Lecture notes: mutating a helical minibinder against a MarR family regulator

The target is a DNA-binding MarR family transcriptional regulator from Actinomycetes, and the sequence used here may be one domain of a longer protein. MarR proteins are bacterial regulators that switch genes on and off by binding DNA.

Target sequence: MTEPVRWLDAEQQRTWRAFLWATRRVNEDLDRQLQQDAGMPHAYYMILVRLCEAPERRCTMTELARQTGFSASRLSHAVNRLEALGWVRRRKDPHCGRTTLAAMTEAGYDALVSAAPGHVAQVRRSVFDRLSAEEQRQLLGICRRLLEDGPEETGCPG

The binder is a minibinder of 69 residues.

Starting binder sequence: ESAEELRRRLERYAEEIRRLPPADGKGQIYVLLALARRALERGDEARARRYLSVAGRQLRQYREERRRQ

This is the structural model for those sequences.
Amino acid sequence: MTEPVRWLDAEQQRTWRAFLWATRRVNEDLDRQLQQDAGMPHAYYMILVRLCEAPERRCTMTELARQTGFSASRLSHAVNRLEALGWVRRRKDPHCGRTTLAAMTEAGYDALVSAAPGHVAQVRRSVFDRLSAEEQRQLLGICRRLLEDGPEETGCPG
Amino acid sequence: ESAEELRRRLERYAEEIRRLPPADGKGQIYVLLALARRALERGDEARARRYLSVAGRQLRQYREERRRQ
């Protein structure tokens, strides 16, 4: 079954290109700032934040992948590096021997706490200080709509 | 506000945040409390007060947002 392509019009193309470039630049600026100021990639910071928010600063590798949006292999690689730094430790779940937990260490918490002020300042420079309060509300609404499951994703996969 | 009063306020906020359900923004409050604790350990009461002021405001906003859901 083939449906005709609904090509983007000129304004939609400008919006699409601006979206791609803006998200790429924001992500690159965040990563550069963290590497320069804290010696860690943005991916590691994201993992530490999720662990900081988790009960007892630990969660399963499966849940951590879901919360970060990382593939299993990307998360495993990042956690290997975080373990080498002494910031995270893998452990077997005492309540389920087949389950691996990632737990943030005190050194990892200290690294997160030390990195956070500079990173928040960069987030403000890259995004929030450029936008009015109304634009910030609109951005949240737009992002939430883009994160909703599509019709294909909400169907029953067979 | 004395260093002892700041430490008591810090401990109160730490207990309050621990009791709230997990959600986005909880991590920043934990970080603010940790930064306040470091400042108190270094005798920097002014910095500790600033961090605790932000943490207190965010705790109130967090509770109000949850209540309206």

The site on the target is mostly helical and has two kinds of surface. One is greasy, built from the target's C52, L112, V113, A116 and P117, with Y109 beside it. The other is polar or charged: R50, E53, D110 and S114. The starting binder meets it with one loop and its second helix. Binder V31, A34 and L35 cover the greasy part, binder R38 reaches the target's D110, and binder D24 pairs with the target's R50.

Nobody has measured binding here; the structures and the effects alike are computed by a prediction model. Each step mutates the best design so far, and a mutation is kept only if the predicted ranking rises.

Step 1 is P22→K/R38→S. The likely effect of this pair is that predicted binding gets much weaker, so neither mutation is kept. P22 sits in the binder's loop and only grazes the target's E53. R38, on helix 2, does far more: it forms a salt bridge and a hydrogen bond with the target's D110, bonds to S114 and rests against V113. With both mutations the model no longer places the binder confidently. Serine has no charge to offer D110, which may be part of the reason, but the two changes are not separated.

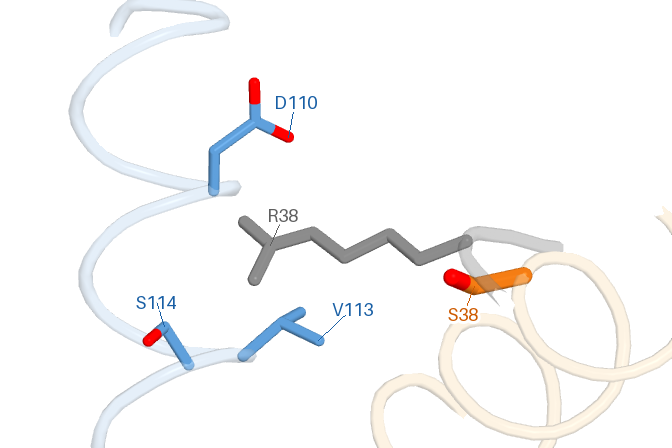
Close-up of R38→S, with the old side chain gray, the new one orange, and the target's D110, V113 and S114 blue. In every panel, a dashed line is a polar contact in that particular model; the text goes by what most predictions agree on, which may be fewer bonds.

Step 2 is A23→D/Y30→L. Scoring of this pair against the target places it below the best design so far, as a prediction, and it is dropped. A23 is a loop residue at the edge of the target's E53, and aspartate stays at that edge. On helix 2, Y30 lies against the target's C52 and its backbone bonds to Y109. Leucine still covers C52 and now touches E53, but the backbone bond is gone, and binder V31 loses V113. A new acid beside E53 may also hurt; the pair leaves this open.

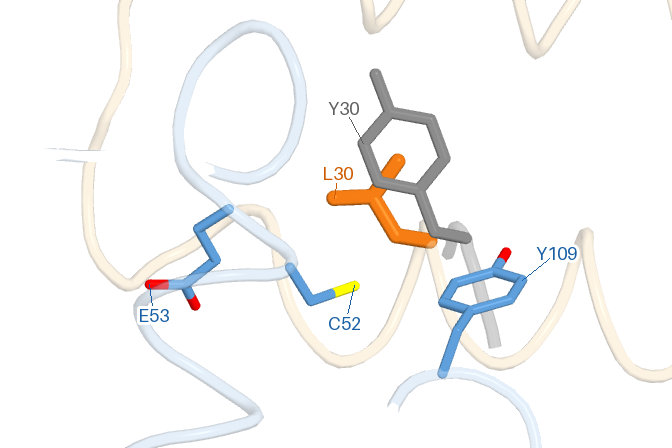
Close-up of Y30→L with the target's C52, E53 and Y109.

Step 3 is L35→Y/R38→E. Predicted binding of this binder to the target, given both mutations, drops, and the design stays as it was. L35, on helix 2, nestles against the target's V113 and P117. Tyrosine keeps both contacts and adds a side-chain hydrogen bond to the backbone of V113. E38, however, holds no steady contact, where R38 had held D110. Glutamate and D110 are both negative, so repulsion is a plausible cause, though the tyrosine cannot be cleared.

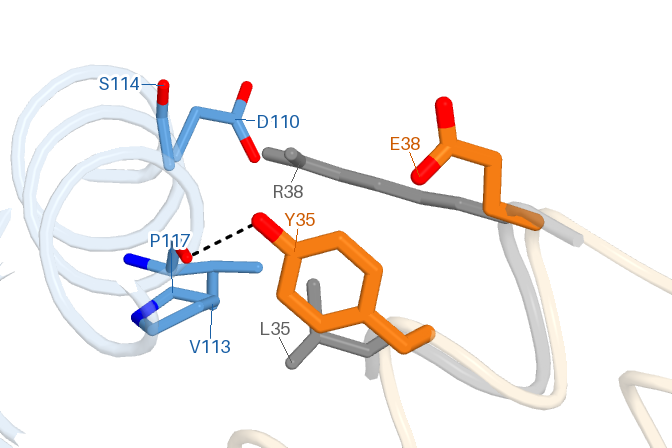
Close-up of L35→Y and R38→E with the target's D110, V113, S114 and P117.

Step 4 is Y30→W/R38→T. What is modeled in this case is a double mutation on helix 2, and it appears to impair predicted binding to the target badly; it is not kept. W30 leaves the target's C52 for E53 and loses the backbone bond to Y109. T38 merely brushes V113, and the contacts with D110 and S114 vanish. Threonine is shorter than arginine and uncharged, which probably matters, but this step alone cannot say which mutation does the damage.

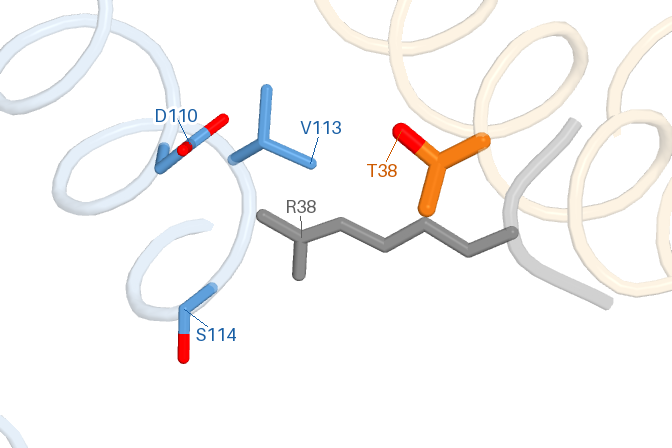
Close-up of R38→T with the target's D110, V113 and S114.

Step 5 is A23→P. This mutation is likely a setback, by prediction, and alanine stays. The loop residue touches the edge of the target's E53 before and after, so the listed contacts do not explain the drop.

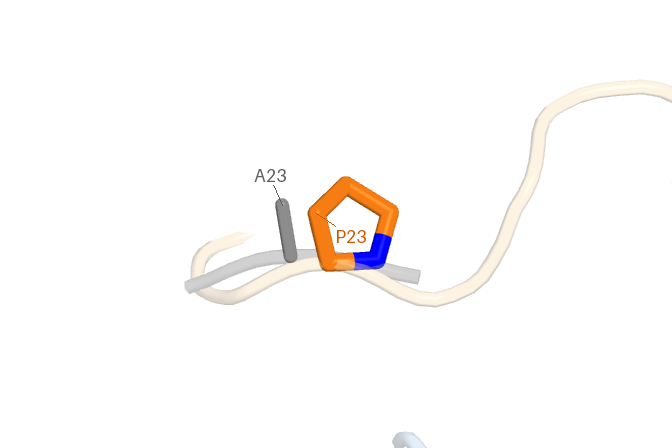
Close-up of A23→P, where no target residue is close enough to be drawn.

Step 6 is Y30→W, now on its own. Y30→W and predicted binding to the target. Direction: none. The tyrosine is therefore retained. W30 does what Y30 did: it lies against the target's C52, and its backbone bonds to Y109. Both side chains are large and aromatic, which probably explains the tie. It also suggests that much of the loss in step 4 came from R38→T.

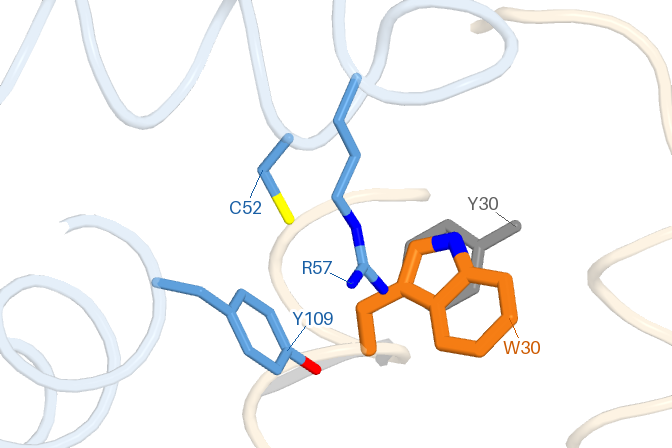
Close-up of Y30→W with the target's C52, R57 and Y109.

Step 7 is D24→E. The likely effect of this mutation is that predicted binding gets neither stronger nor weaker, and aspartate stays. D24, in the loop, forms a salt bridge with the target's R50 but also sits near E53, a like charge. E24 gives up the salt bridge and only skims E53. Losing an attraction while easing a repulsion might roughly cancel.

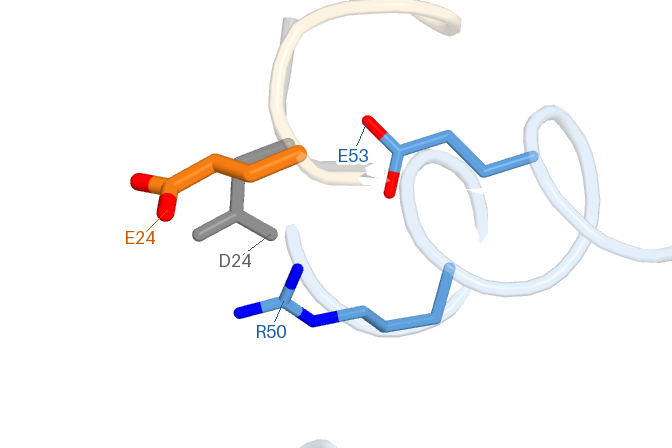
Close-up of D24→E with the target's R50 and E53.

Step 8 is L35→E. Scoring of this mutation against the target places it below the best design so far in the prediction, so leucine stays. E35 still touches the target's V113 but loses P117, and neighboring V31 loses L112. A charged side chain is a poor match for a greasy patch, which likely accounts for the drop.

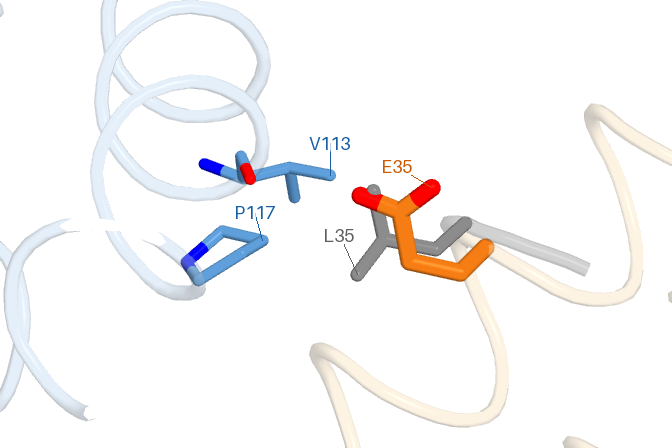
Close-up of L35→E with the target's V113 and P117.

Step 9 is A23→E/G25→D. Predicted binding of this binder to the target, given the two acids, drops sharply, and both are discarded. Both positions are in the loop, at the fringe of the target's E53. The model finds no placement it trusts for the variant. Two more negative charges near a glutamate would be expected to repel it, though the step does not say which one matters more.

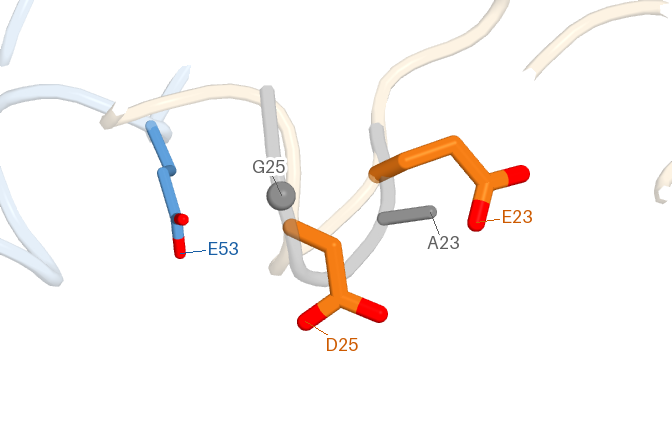
Close-up of A23→E and G25→D, laid onto the earlier design's pose, with the target's E53.

Step 10 is A34→G/V54→S. What is modeled in this case is a pair on two different helices, and it appears to enhance predicted binding to the target. Both mutations are carried forward. On helix 2, A34 had rested against the target's Y109 and V113; G34 gives up that side-chain contact, and its backbone bonds to Y109 instead. Position 54, on helix 3, has no steady contact before or after. Glycine's small size may allow the closer backbone approach, but the pair is never split, so credit stays shared.

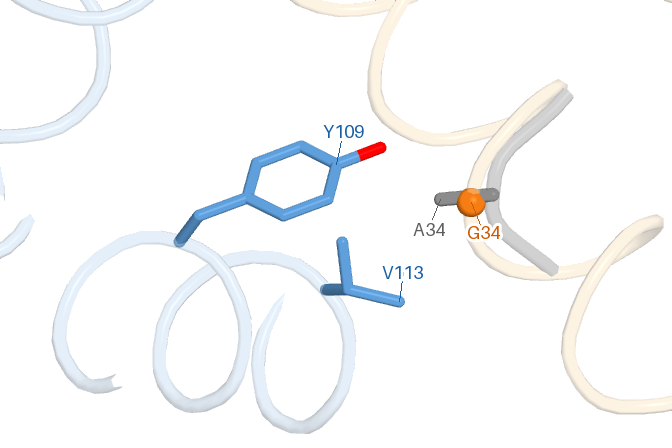
Close-up of A34→G with the target's Y109 and V113.

Step 11 is G27→A. This mutation is likely an improvement, again by prediction, and A27 joins the best design so far. G27, on helix 2, had only a backbone hydrogen bond to the target's E53. A27 keeps it and adds contact with V49, C52 and E53, while the backbone of binder G25 gains its own bond to E53. One small nonpolar group seems to fill space that glycine left empty.

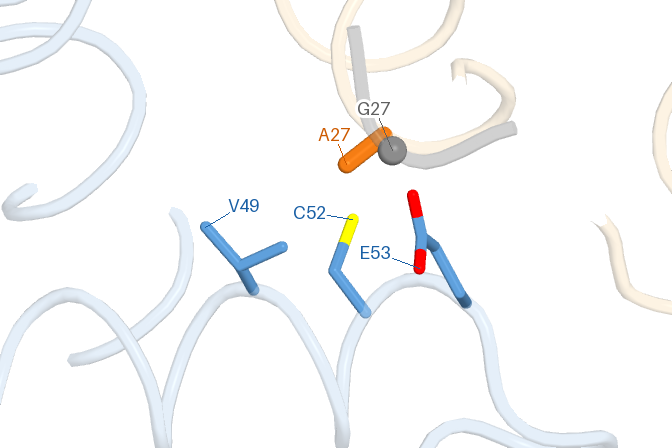
Close-up of G27→A with the target's V49, C52 and E53.

Step 12 is A27→S/L33→I. A27→S/L33→I and predicted binding to the target. Direction: none. Neither is kept. S27 holds every contact of A27 and adds a side-chain hydrogen bond to the target's E53. I33, like L33 before it, just reaches Y109. Serine is nearly as small as alanine, so it plausibly fits equally well, and the extra bond brings no visible gain.

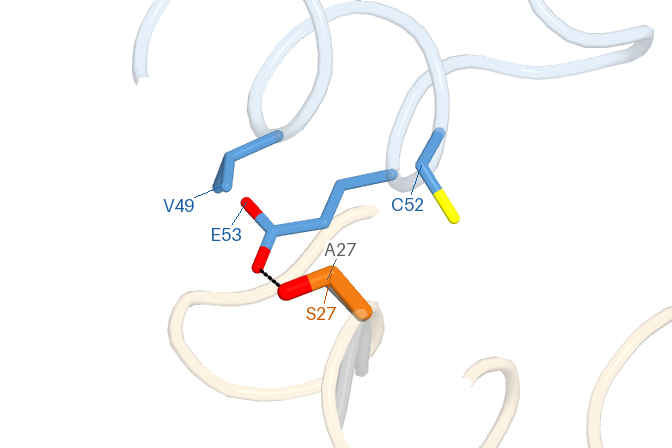
Close-up of A27→S with the target's V49, C52 and E53.

Step 13 is G25→V. The likely effect of this mutation is that predicted binding gets weaker, so glycine stays. The backbone of G25 bonds to the target's E53; V25 loses that bond and hardly meets E53, and A27 loses its backbone bond too. Valine is much bulkier than glycine, and probably keeps the loop from sitting as close.

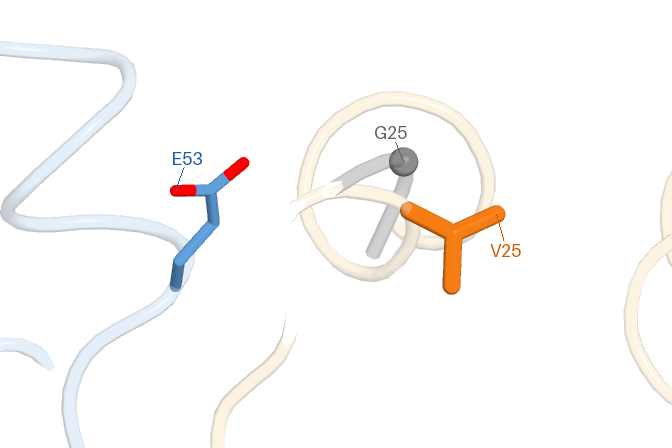
Close-up of G25→V with the target's E53.

Step 14 is A3→R/Y62→R. Scoring of this pair against the target places it level with the best design so far, as predicted, and the pair is not kept. Position 3 is on helix 1 and position 62 on helix 3, and neither has a steady contact with the target before or after. Charge added away from the interface appears to count for little here.

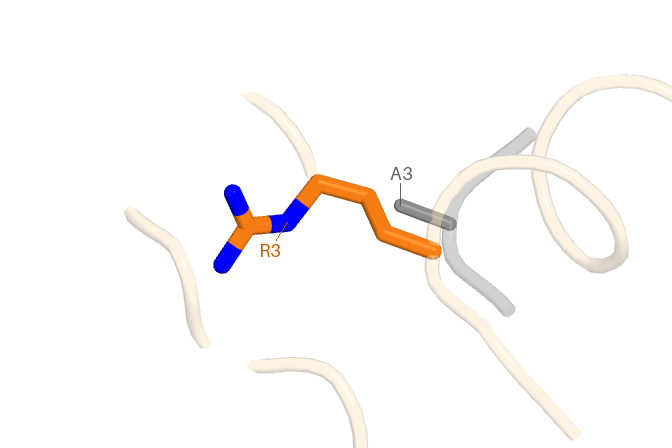
Close-up of A3→R, where no target residue is close enough to be drawn.

Step 15 is L35→P. Predicted binding of this binder to the target, given this mutation, drops steeply, and leucine stays. L35 had covered the target's V113 and P117; with proline, no confident placement remains. Proline is nonpolar, so greasiness is not the issue. It fits poorly inside a helix, which is the likelier reason.

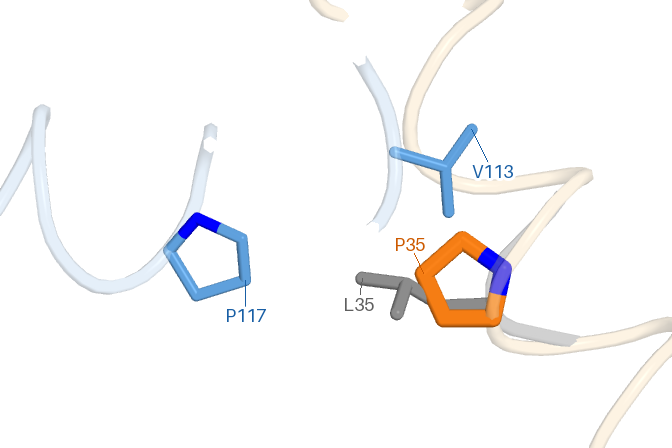
Close-up of L35→P, laid onto the earlier design's pose, with the target's V113 and P117.

Step 16 is A27→Y/G34→V. What is modeled in this case is two larger side chains on helix 2, and they appear to impair predicted binding to the target; both are dropped. Y27 gains a hydrogen bond to the target's Y45 and contact with L112, and V34 touches Y109 and V113. Yet the backbones of Y30 and G34 no longer bond to Y109, V31 loses L112, and R38 loses its bond to the backbone of D110. The added bulk may push the helix out of its best fit, though which residue is to blame is unknown.

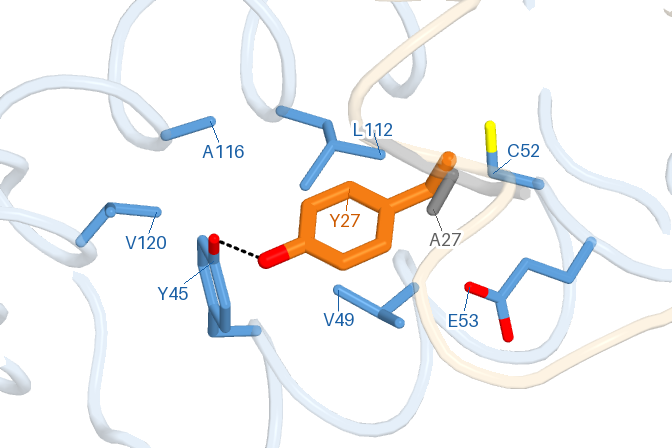
Close-up of A27→Y with the target's Y45, V49, C52, E53, L112, A116 and V120.

Step 17 is D24→E/R38→Q. This pair is likely a setback, in the model's estimate, and is not kept. E24 loses the salt bridge with the target's R50, as it did in step 7, where the ranking held level. Q38 only skirts V113 and S114, and the bond to D110 is gone. Glutamine is polar but uncharged, so it cannot replace arginine's charge opposite D110. Suspicion falls mainly on position 38.

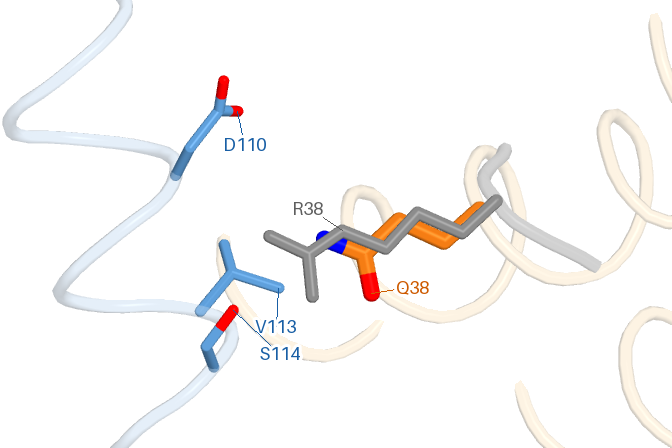
Close-up of R38→Q with the target's D110, V113 and S114.

Step 18 is A23→M/Y30→W. A23→M/Y30→W and predicted binding to the target. Direction: upward. Both mutations are carried forward. M23 still only grazes the target's E53, and W30 repeats the contacts of Y30 with C52 and Y109, so the contacts do not explain the gain. Y30→W was level alone in an earlier design, which hints at M23 or at the combination, but nothing settles it.

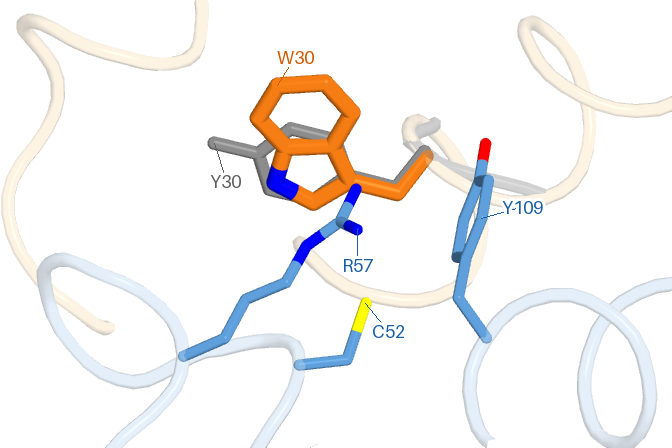
Close-up of Y30→W with the target's C52, R57 and Y109.

The overall best design is the one from step 18. It carries A23→M, G27→A, Y30→W, A34→G and V54→S, and is predicted to bind far better than the start.

Final binder sequence: ESAEELRRRLERYAEEIRRLPPMDGKAQIWVLLGLARRALERGDEARARRYLSSAGRQLRQYREERRRQ

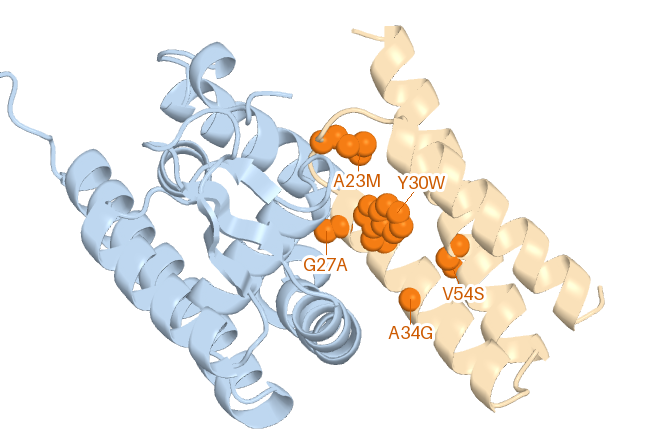
The whole final complex, with the target pale blue, the binder pale orange, and the side chains that differ from the start as orange spheres.

What does this target want from a binder? The predictions favor a greasy, closely fitted helix with a positive charge at one end. At position 35 they favor leucine against the target's V113 and P117: glutamate and proline each lose alone, while tyrosine was tried only beside R38→E. At position 38 they favor arginine, facing D110 and S114. Serine, glutamate, threonine and glutamine all accompany losses, always with a second mutation, but the level results for Y30→W and D24→E alone point to 38 in two of those pairs.

Near the target's E53, small residues do well. Position 27 favors alanine over glycine, serine looks equivalent, and tyrosine fell in a pair. Position 25 favors glycine, whose backbone can bond to E53. Position 34 holds glycine in the best design, though its benefit was never separated from V54→S. Position 30 suits a large aromatic, tyrosine or tryptophan, against C52; leucine fell, but in a pair. At position 23, proline is disfavored, and methionine is promising but unproven.

The things to avoid are extra acids in the loop facing E53, charge in the greasy patch, proline within the helix, and bulk where the backbone comes close. D24's salt bridge with R50 looks dispensable, since glutamate lost it at no predicted cost. A new contact is also no guarantee: tyrosine at 27 and serine at 27 both gained hydrogen bonds without a better ranking.